# Editing a nanobody against a fungal MADS-box protein

The surface this nanobody covered was a stretch of β-sheet rich in hydrophobic side chains, bordered by a partly polar loop and the start of a helix. It belongs to a MADS-box domain-containing protein from the Aspergillaceae. All structures and binding effects here were computed, not measured in a laboratory.

Target sequence: MAAKRSPIGRRRSNSPRSIRQQQTRRRNSLLRKSFEYCRECDADVFMMIRLRHNGQIVFFNSDSQWPLSREQLASHYPKPQEITWNELAAKYSSPKICDKSHKEK

Starting nanobody: EVQLVESGGGLVQPGGSLRLSCAASGRTFSIFVMAWYRQAPGKGRELVAGIINDWYTYYADSVKGRFTISRDNAKNTLYLQMNSLRPEDTAVYYCAAILNVPGVIGAFDERSFDYWGQGTLVTVSS

Structure prediction before any mutation:
């Protein structure tokens, strides 16, 4: 059984703590999927995540020779395939994505 | 393995400019993240600007619009162009680097930096 180290008494701020826990859980799931893809499909993945609320940056890299620099990608032939935000939004959004302004009453 | 040497510090009047350089040597092909930190007398060391490969640059709010970080991979040199200098910019400026290794790294976390230079003093004073 793994023994729990002495806790620091982190039982305050349920709302901020709940938001942070959800963000961490989703990030860990994304990292796990990226790692599994590299292992299972013999591929390299680089992922850089910026948390907008505090500017923290975390990245995952599967190999020291990856990723290519932007300059290397720009000169790569044949041209690398790009998949855009709009393409993903069209493919995976079942509910409407409307252009209305966010009127959160 | 990797050595970092800063240069370009000196005495400058408020409103003036300086360009800091950080020459990297050794196994420099592996350098992925570079940053400038500074430490004023009696204060902790703080991040000024950083660059991840050629993909992303970061600036502390106190220097945005005045400082520009850039990197010349052919010369293995990191630069900090400092314009509109103020007395509060007075500090020892350090160059730091993280190598490109597999895993998860908190970019610009001071504890993630493997290599540090000795620092170069910038004094902004009339």
């Amino acid at each position: 059984m793994a023994a729990k180290r002495s806790p620091i008494g982190r039982r305050r701020s349920n709302s901020p703590r709940s938001i942070r826990q959800q963000q961490t859980r989703r990030r860990n799931s994304l990292l796990r999927k990226s790692f599994e893809y590299c292992r299972e499909c013999d591929a390299d993945v680089f992922m850089m995540i910026r948390l907008r609320h505090n500017g923290q940056i975390v990245f995952f890299n599967s190999d020291s020779q990856w990723p290519l620099s932007r300059e290397q990608l720009a000169s790569h032939y044949p041209k690398p395939q790009e998949i855009t935000w709009n393409e993903l939004a069209a493919k995976y959004s079942s509910p409407k994505i409307c252009d209305k302004s966010h009127k959160e009453k | 393995e990797v050595q970092l040497v800063e240069s370009g510090g000196g005495l400058v009047q408020p409103g003036g400019s300086l360009r800091l350089s950080c020459a990297a040597s050794g196994r420099t092909f592996s350098i992925f993240v570079m940053a400038w930190y500074r430490q004023a007398p009696g204060k902790g060391r703080e991040l000024v600007a950083g660059i991840i490969n050629d993909w992303y640059t970061y600036y502390a709010d106190s220097v945005k619009g005045r400082f520009t970080i850039s990197r010349d991979n052919a010369k293995n040199t990191l630069y900090l162009q400092m314009n509109s200098l103020r007395p509060e910019d007075t500090a020892v400026y350090y160059c730091a680097a993280i190598l490109n290794v597999p895993g998860v790294i908190g970019a610009f976390d001071e504890r993630s930096f493997d290599y540090w230079g000795q620092g170069t003093l910038v004094t902004v004073s009339s």

At the outset, the binder's CDR3 loop ran alongside a target strand, making backbone hydrogen bonds with the target's I57, F59 and N61. CDR1 rested on target F46, F59 and P67, while CDR2 reached from target M48 to the helix at R70. Each step edited the best design so far, called the parent, and was judged against it.

## Step 1: Y58→F

The binder received Y58→F in CDR2, and the predicted outcome was a decline in binding. Binder Y58 had no lasting contact with the target, yet removing its hydroxyl left the nanobody without a reliable modelled position. The contacts did not explain why.

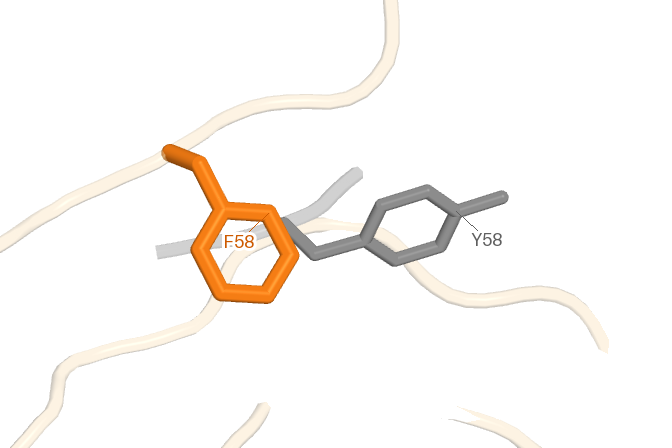
Y58→F, with the old side chain in gray and the new one in orange; target residues, blue in the close-ups, are too distant to appear here. The close-ups each come from a single predicted structure, whose polar contacts are dashed; a bond that most other predictions lack is treated as absent in the text.

## Step 2: F32→Y

The F32→Y variant was expected to show weaker binding than the parent. In CDR1, F32 had nestled against target F46, F59 and P67, whereas the tyrosine version could not be placed with confidence. A hydroxyl may be hard to accommodate in so hydrophobic a spot.

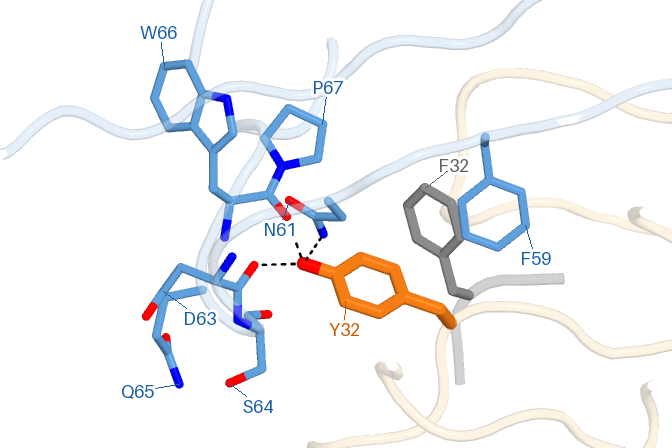
F32→Y beside target F59, N61, W66 and P67.

## Step 3: N100→V

Per the model, N100→V probably lowered affinity. This CDR3 asparagine had hydrogen-bonded to target N61 and to the backbone of S64 and W66. Valine's side chain cannot make such bonds, a likely reason why no convincing complex emerged.

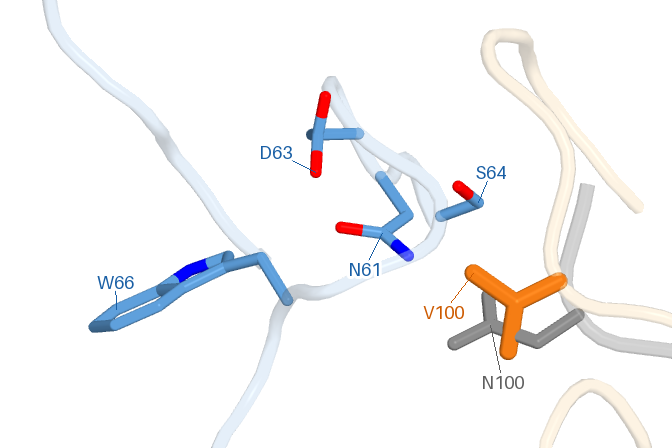
N100→V with target N61, D63, S64 and W66.

## Step 4: F32→L + N53→M + T57→S + F108→W

The F32→L + N53→M + T57→S + F108→W variant was predicted to bind about as well as the parent, which stayed in place. Binder L32 held on to target F46 and F59 but let go of P67. In CDR2, M53 leaned on target S69, which asparagine had only brushed, and position 57 still had no steady partner. In CDR3, W108 lay against target I57 as phenylalanine had. Small gains and losses may have cancelled.

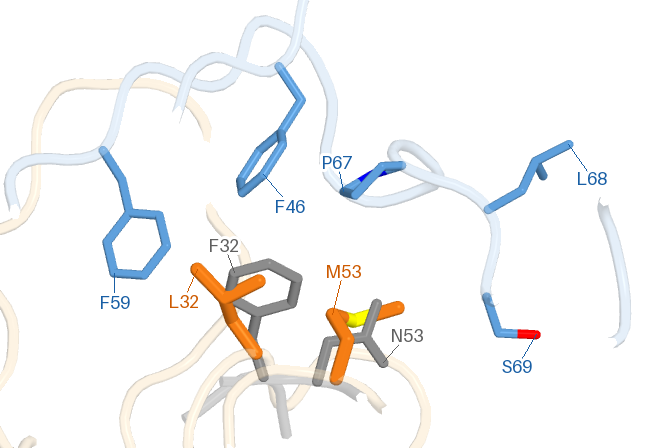
F32→L + N53→M among target F46, F59, P67, L68 and S69.

## Step 5: N53→Y + Y56→R + V101→N + G103→V

With N53→Y + Y56→R + V101→N + G103→V, computed binding declined. Binder N53 and V101 had only grazed the target, but Y56 had covered target M48 and I57, and G103 had bonded backbone to backbone with target N61. A charge on the hydrophobic patch or crowding at the glycine could have hurt, though the variant's placement was too uncertain to tell.

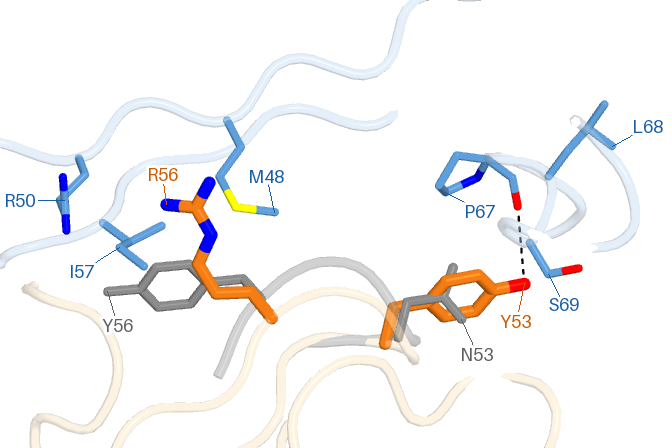
N53→Y + Y56→R near target M48, R50, I57 and P67 to S69.

## Step 6: N100→L

Weaker binding than the parent's was predicted for N100→L. Like valine, leucine offered no polar group to the target loop from N61 to W66, and it gave no dependable complex. Similar results from differently shaped hydrophobic residues suggested that this site called for hydrogen bonding.

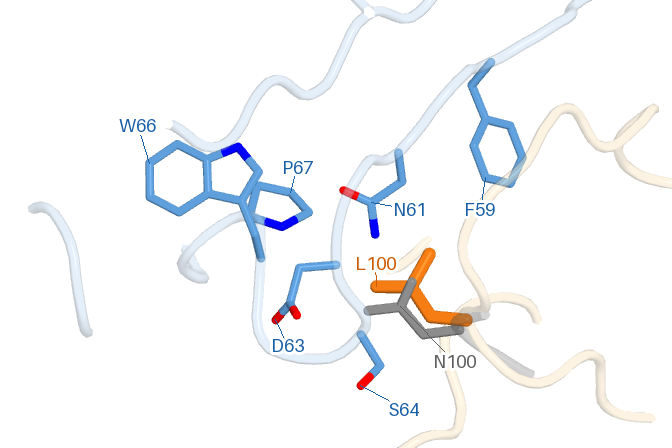
N100→L with target F59, N61, S64 and W66.

## Step 7: V33→I

According to the model, V33→I probably reduced affinity. V33 in CDR1 had sat against target F59, and with isoleucine the binding arrangement became uncertain. The edit added just one carbon, so space against that ring may have been tight.

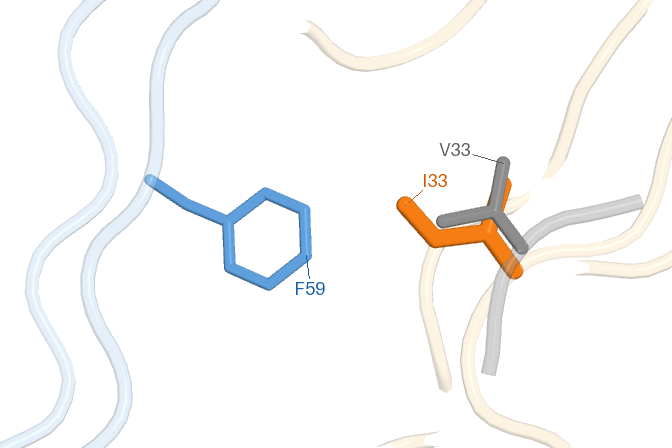
V33→I next to target F59.

## Step 8: N53→L + F108→N

The N53→L + F108→N variant was expected to bind more tightly, and it became the parent. Binder F108 had simply rested on target I57, whereas N108 hydrogen-bonded to the backbone of target G55 and I57. Binder L53 only skimmed target P67 and L68. Elsewhere, binder Y58 settled onto target I57, and binder I52 eased away from target M48.

An amide suits exposed backbone because it can both donate and accept hydrogen bonds. That made N108 a plausible contributor, but neither edit was tested alone.

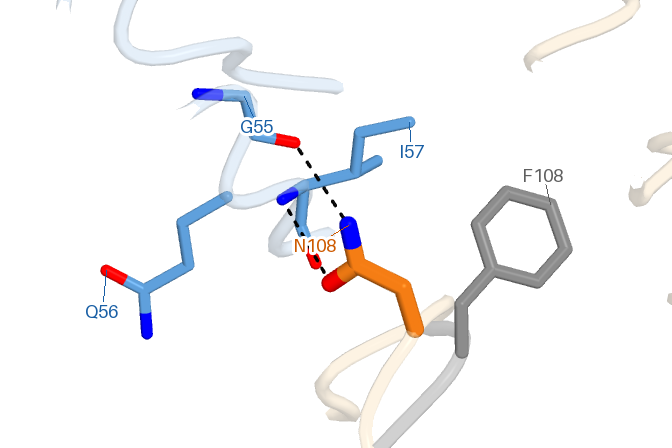
F108→N beside target G55, Q56 and I57.

## Step 9: A107→Y

The edit A107→Y was made in CDR3, and modelled binding fell. Alanine had paired its backbone with target I57 and tucked against I57 and F59. Tyrosine traded all of this for contact with target V58, and binder N108 also lost its bond to the I57 backbone. The ring was probably too bulky to let the chains lie close.

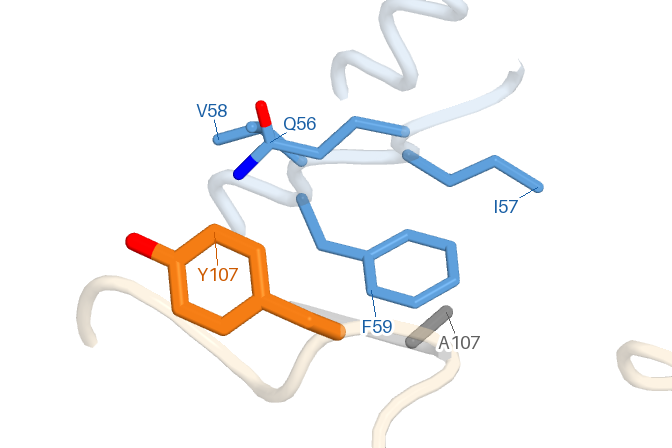
A107→Y along target Q56, I57, V58 and F59.

## Step 10: F32→V + P102→T + G103→Y + I105→H

The F32→V + P102→T + G103→Y + I105→H variant was predicted to show far weaker binding than the parent. Every edit struck an interface residue: binder F32 had met the target's F46, F59 and P67, P102 its S62 and D63, G103 its N61, and I105 its F59. No trustworthy structure resulted, and the loss could not be assigned to any one edit.

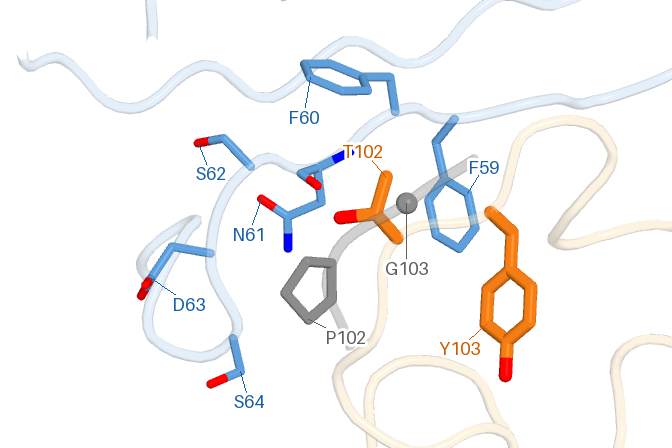
G103→Y + P102→T, laid onto the parent's pose, with target F59 to S64.

## Step 11: I105→T

Per the model, I105→T probably boosted affinity, and the edit was carried forward. Like isoleucine, this CDR3 threonine lay against target F59 and paired with its backbone, so the contacts did not account for the gain. Threonine may have kept the branched shape that favors strands while sitting more comfortably next to water.

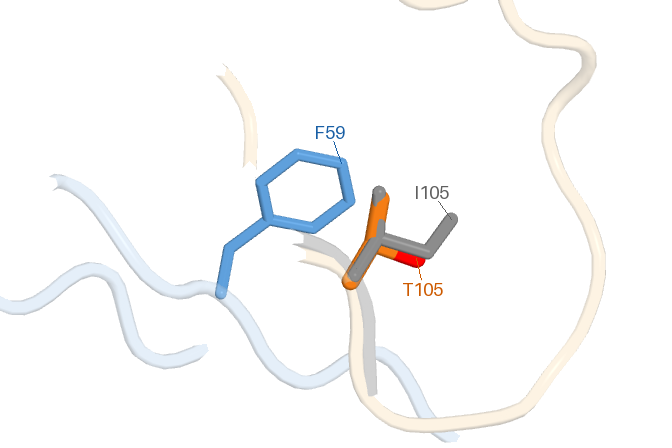
I105→T against target F59.

## Step 12: L53→A + N100→D

The binder took on L53→A + N100→D, and predicted binding dropped steeply. Binder D100 still bonded to target N61 and touched S64, but no longer bonded to the backbone of S64 and W66. Binder A53 lost leucine's light contact, and its neighbors D54 and W55 lost their bonds to the backbone of target E71 and L68, respectively.

Aspartate lacks the amide NH₂ that lets asparagine donate to backbone carbonyls. That could explain the decline, although the alanine may have shared in it.

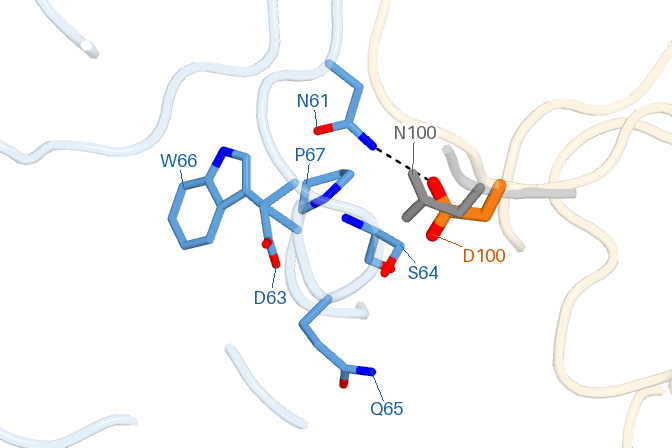
N100→D with target N61 and D63 to P67.

## Step 13: I52→T + P102→Q

Much weaker binding than the parent's was expected of I52→T + P102→Q. In CDR2, I52 had been just within reach of target M48 and I57, while P102 in CDR3 had pressed on target S62 and D63. The variant could not be positioned reliably. Added polarity near the sheet or the loss of proline's stiffness might have been responsible.

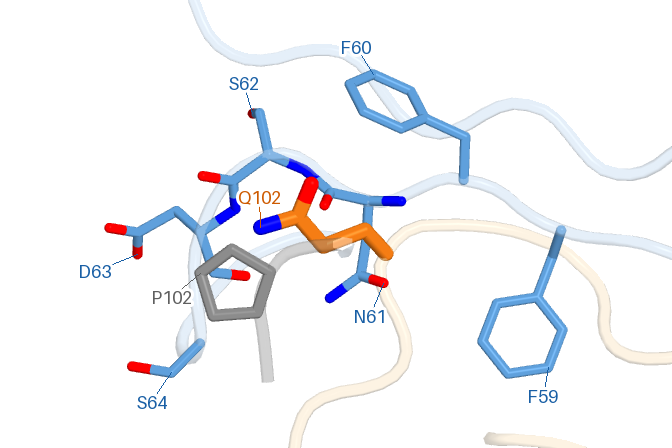
P102→Q, overlaid on the parent's pose, with target F59 to S64.

## Step 14: P102→L + T105→W

In the model, P102→L + T105→W probably lowered affinity. Both positions kept their target partners, S62 and D63 for L102 and F59 for W105. The differences lay elsewhere: binder I52 replaced V33 against target F59, and binder W55 and N100 lost hydrogen bonds to target R70 and N61, respectively. The larger side chains may have shifted how the whole nanobody sat.

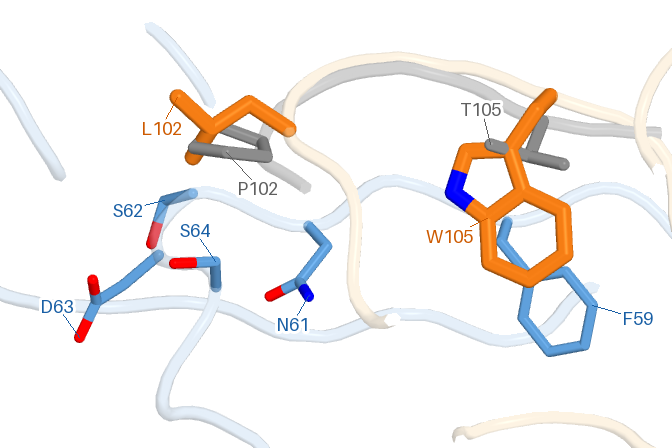
P102→L + T105→W near target F59, N61, S62 and D63.

## Step 15: G106→F

The G106→F variant was predicted to bind far less tightly than the parent. This CDR3 glycine had made only glancing contact with target I57 and V58, but it lay between residues paired with the target's backbone. With no credible complex to inspect, the cause stayed unclear. Perhaps this parent could not fit a ring there and keep that pairing.

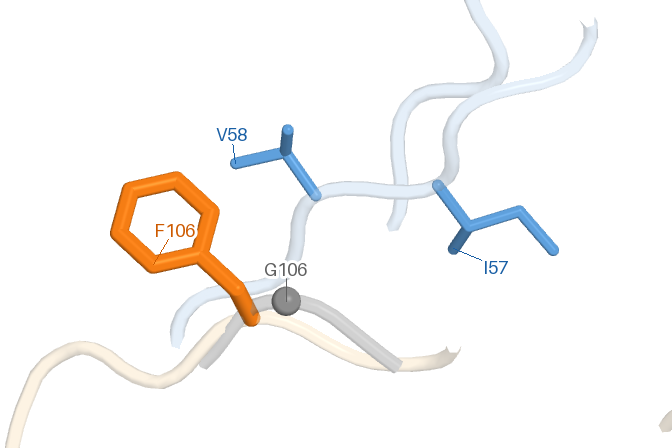
G106→F beside target I57 and V58.

## Step 16: F32→L + I52→V + Y58→F + G106→F

The edits F32→L + I52→V + Y58→F + G106→F went in together, and computed binding improved, giving a new parent. Binder F106 now lay on target Q56 and V58, V52 reached target F59, and F58 stayed on target I57. Binder L32 kept target F46 and F59, while binder L53 took over the contact with P67. Binder Y56 came off target I57, and V104 off target F60.

Y58→F and G106→F had each been unfavorable alone in earlier parents. The smaller residues at 32 and 52 may have let the binder settle differently, though no variant isolated that effect.

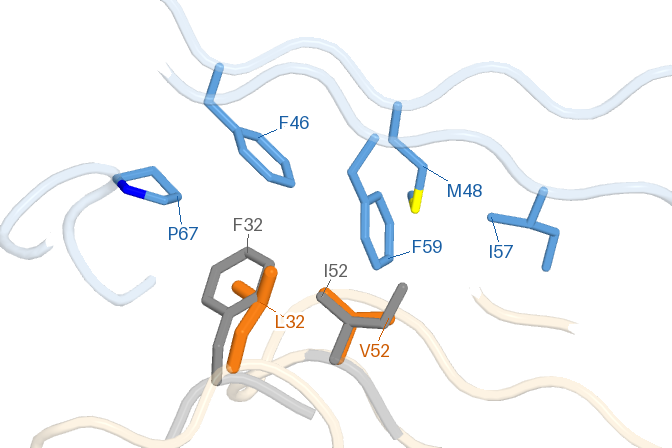
F32→L + I52→V among target F46, M48, I57, F59 and P67.

## Step 17: Y56→G

The Y56→G variant was expected to show stronger binding, and it replaced the parent. Glycine gave up the CDR2 tyrosine's contact with target M48, but binder L32 gained target P67 and binder V52 gained target F46. Removing the ring possibly let the remaining hydrophobic residues sit closer. The gain came even though K64, in the binder's framework, drew near the similarly positive target R50.

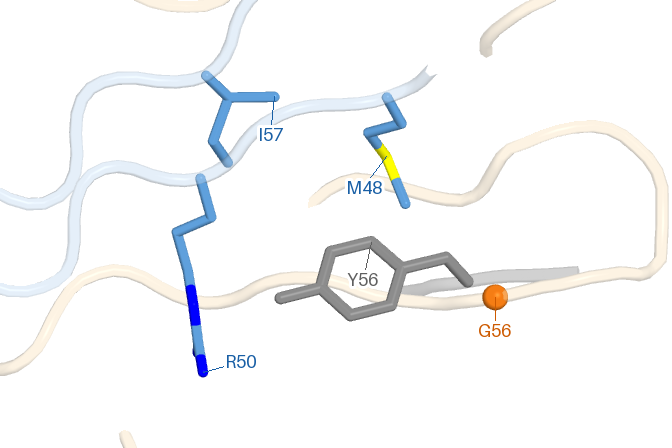
Y56→G near target M48, R50 and I57.

## Step 18: T105→V

Per the model, T105→V probably left affinity about the same, so threonine stayed. Valine made the same backbone bond and packing contact with target F59. Threonine's hydroxyl therefore seemed dispensable, and its earlier advantage over isoleucine may have owed more to size than to polarity.

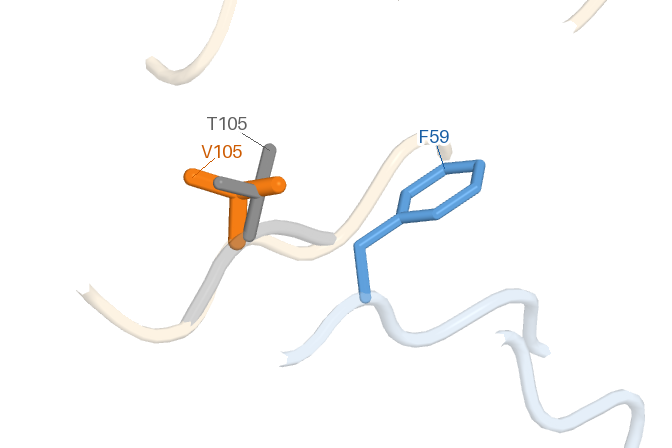
T105→V against target F59.

## Step 19: F106→G

The F106→G variant was predicted to bind far less tightly than the parent, so phenylalanine was kept. The ring had rested on target V58, whereas glycine hardly reached I57 or V58. Binder V104 also moved from target L31 back to F60. A side chain that had been costly in step 15 now appeared to help seat CDR3, so its value evidently depended on the rest of the binder.

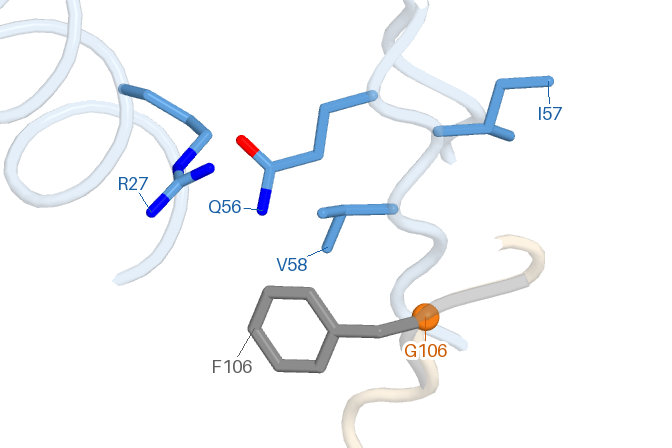
F106→G with target R27, Q56, I57 and V58.

## The final design

The best design came from step 17. It carried F32→L + I52→V + N53→L + Y56→G + Y58→F + I105→T + G106→F + F108→N and was predicted to bind far better than the starting nanobody, with a confidently modelled interface.

Final sequence: EVQLVESGGGLVQPGGSLRLSCAASGRTFSILVMAWYRQAPGKGRELVAGIVLDWGTFYADSVKGRFTISRDNAKNTLYLQMNSLRPEDTAVYYCAAILNVPGVTFANDERSFDYWGQGTLVTVSS

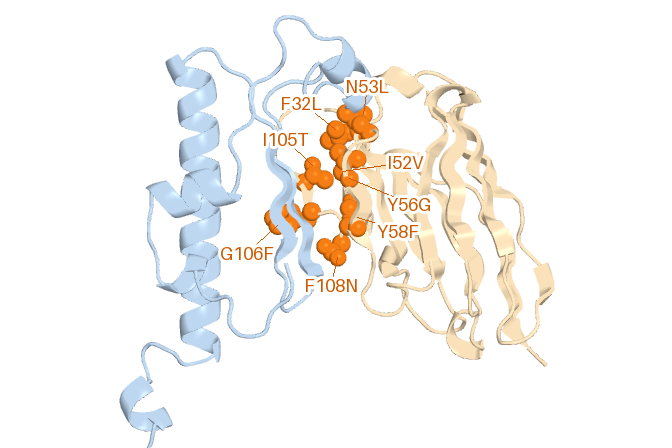
The whole final complex, with the target in pale blue, the binder in pale orange and the side chains that differ from the start as orange spheres.

## What this target wants from a binder

The predictions favored a CDR3 lying close along the target strand, with binder G103, T105 and A107 bonded to the backbone of target N61, F59 and I57. Compact side chains suited this stretch: alanine at 107, and threonine or valine at 105. Asparagines at binder 100 and 108 tied either end to exposed target backbone, with the clearer evidence for N100. Phenylalanine at 106, against target V58, was favored only once CDR1 and CDR2 had been reshaped.

Over the target's hydrophobic F46, M48, I57, F59 and P67, the favored design placed the nonpolar L32, V33, V52, L53 and F58, with glycine preferred to tyrosine at 56. Binder D54 and W55 held the helix around target R70, though neither was ever varied.

The predictions argued against hydrophobic replacements for binder N100, tyrosine at 32 or 107, and isoleucine at 33. Aspartate at 100, large rings at 105 and replacements for P102 or G103 also fared poorly, but were tried only alongside other edits.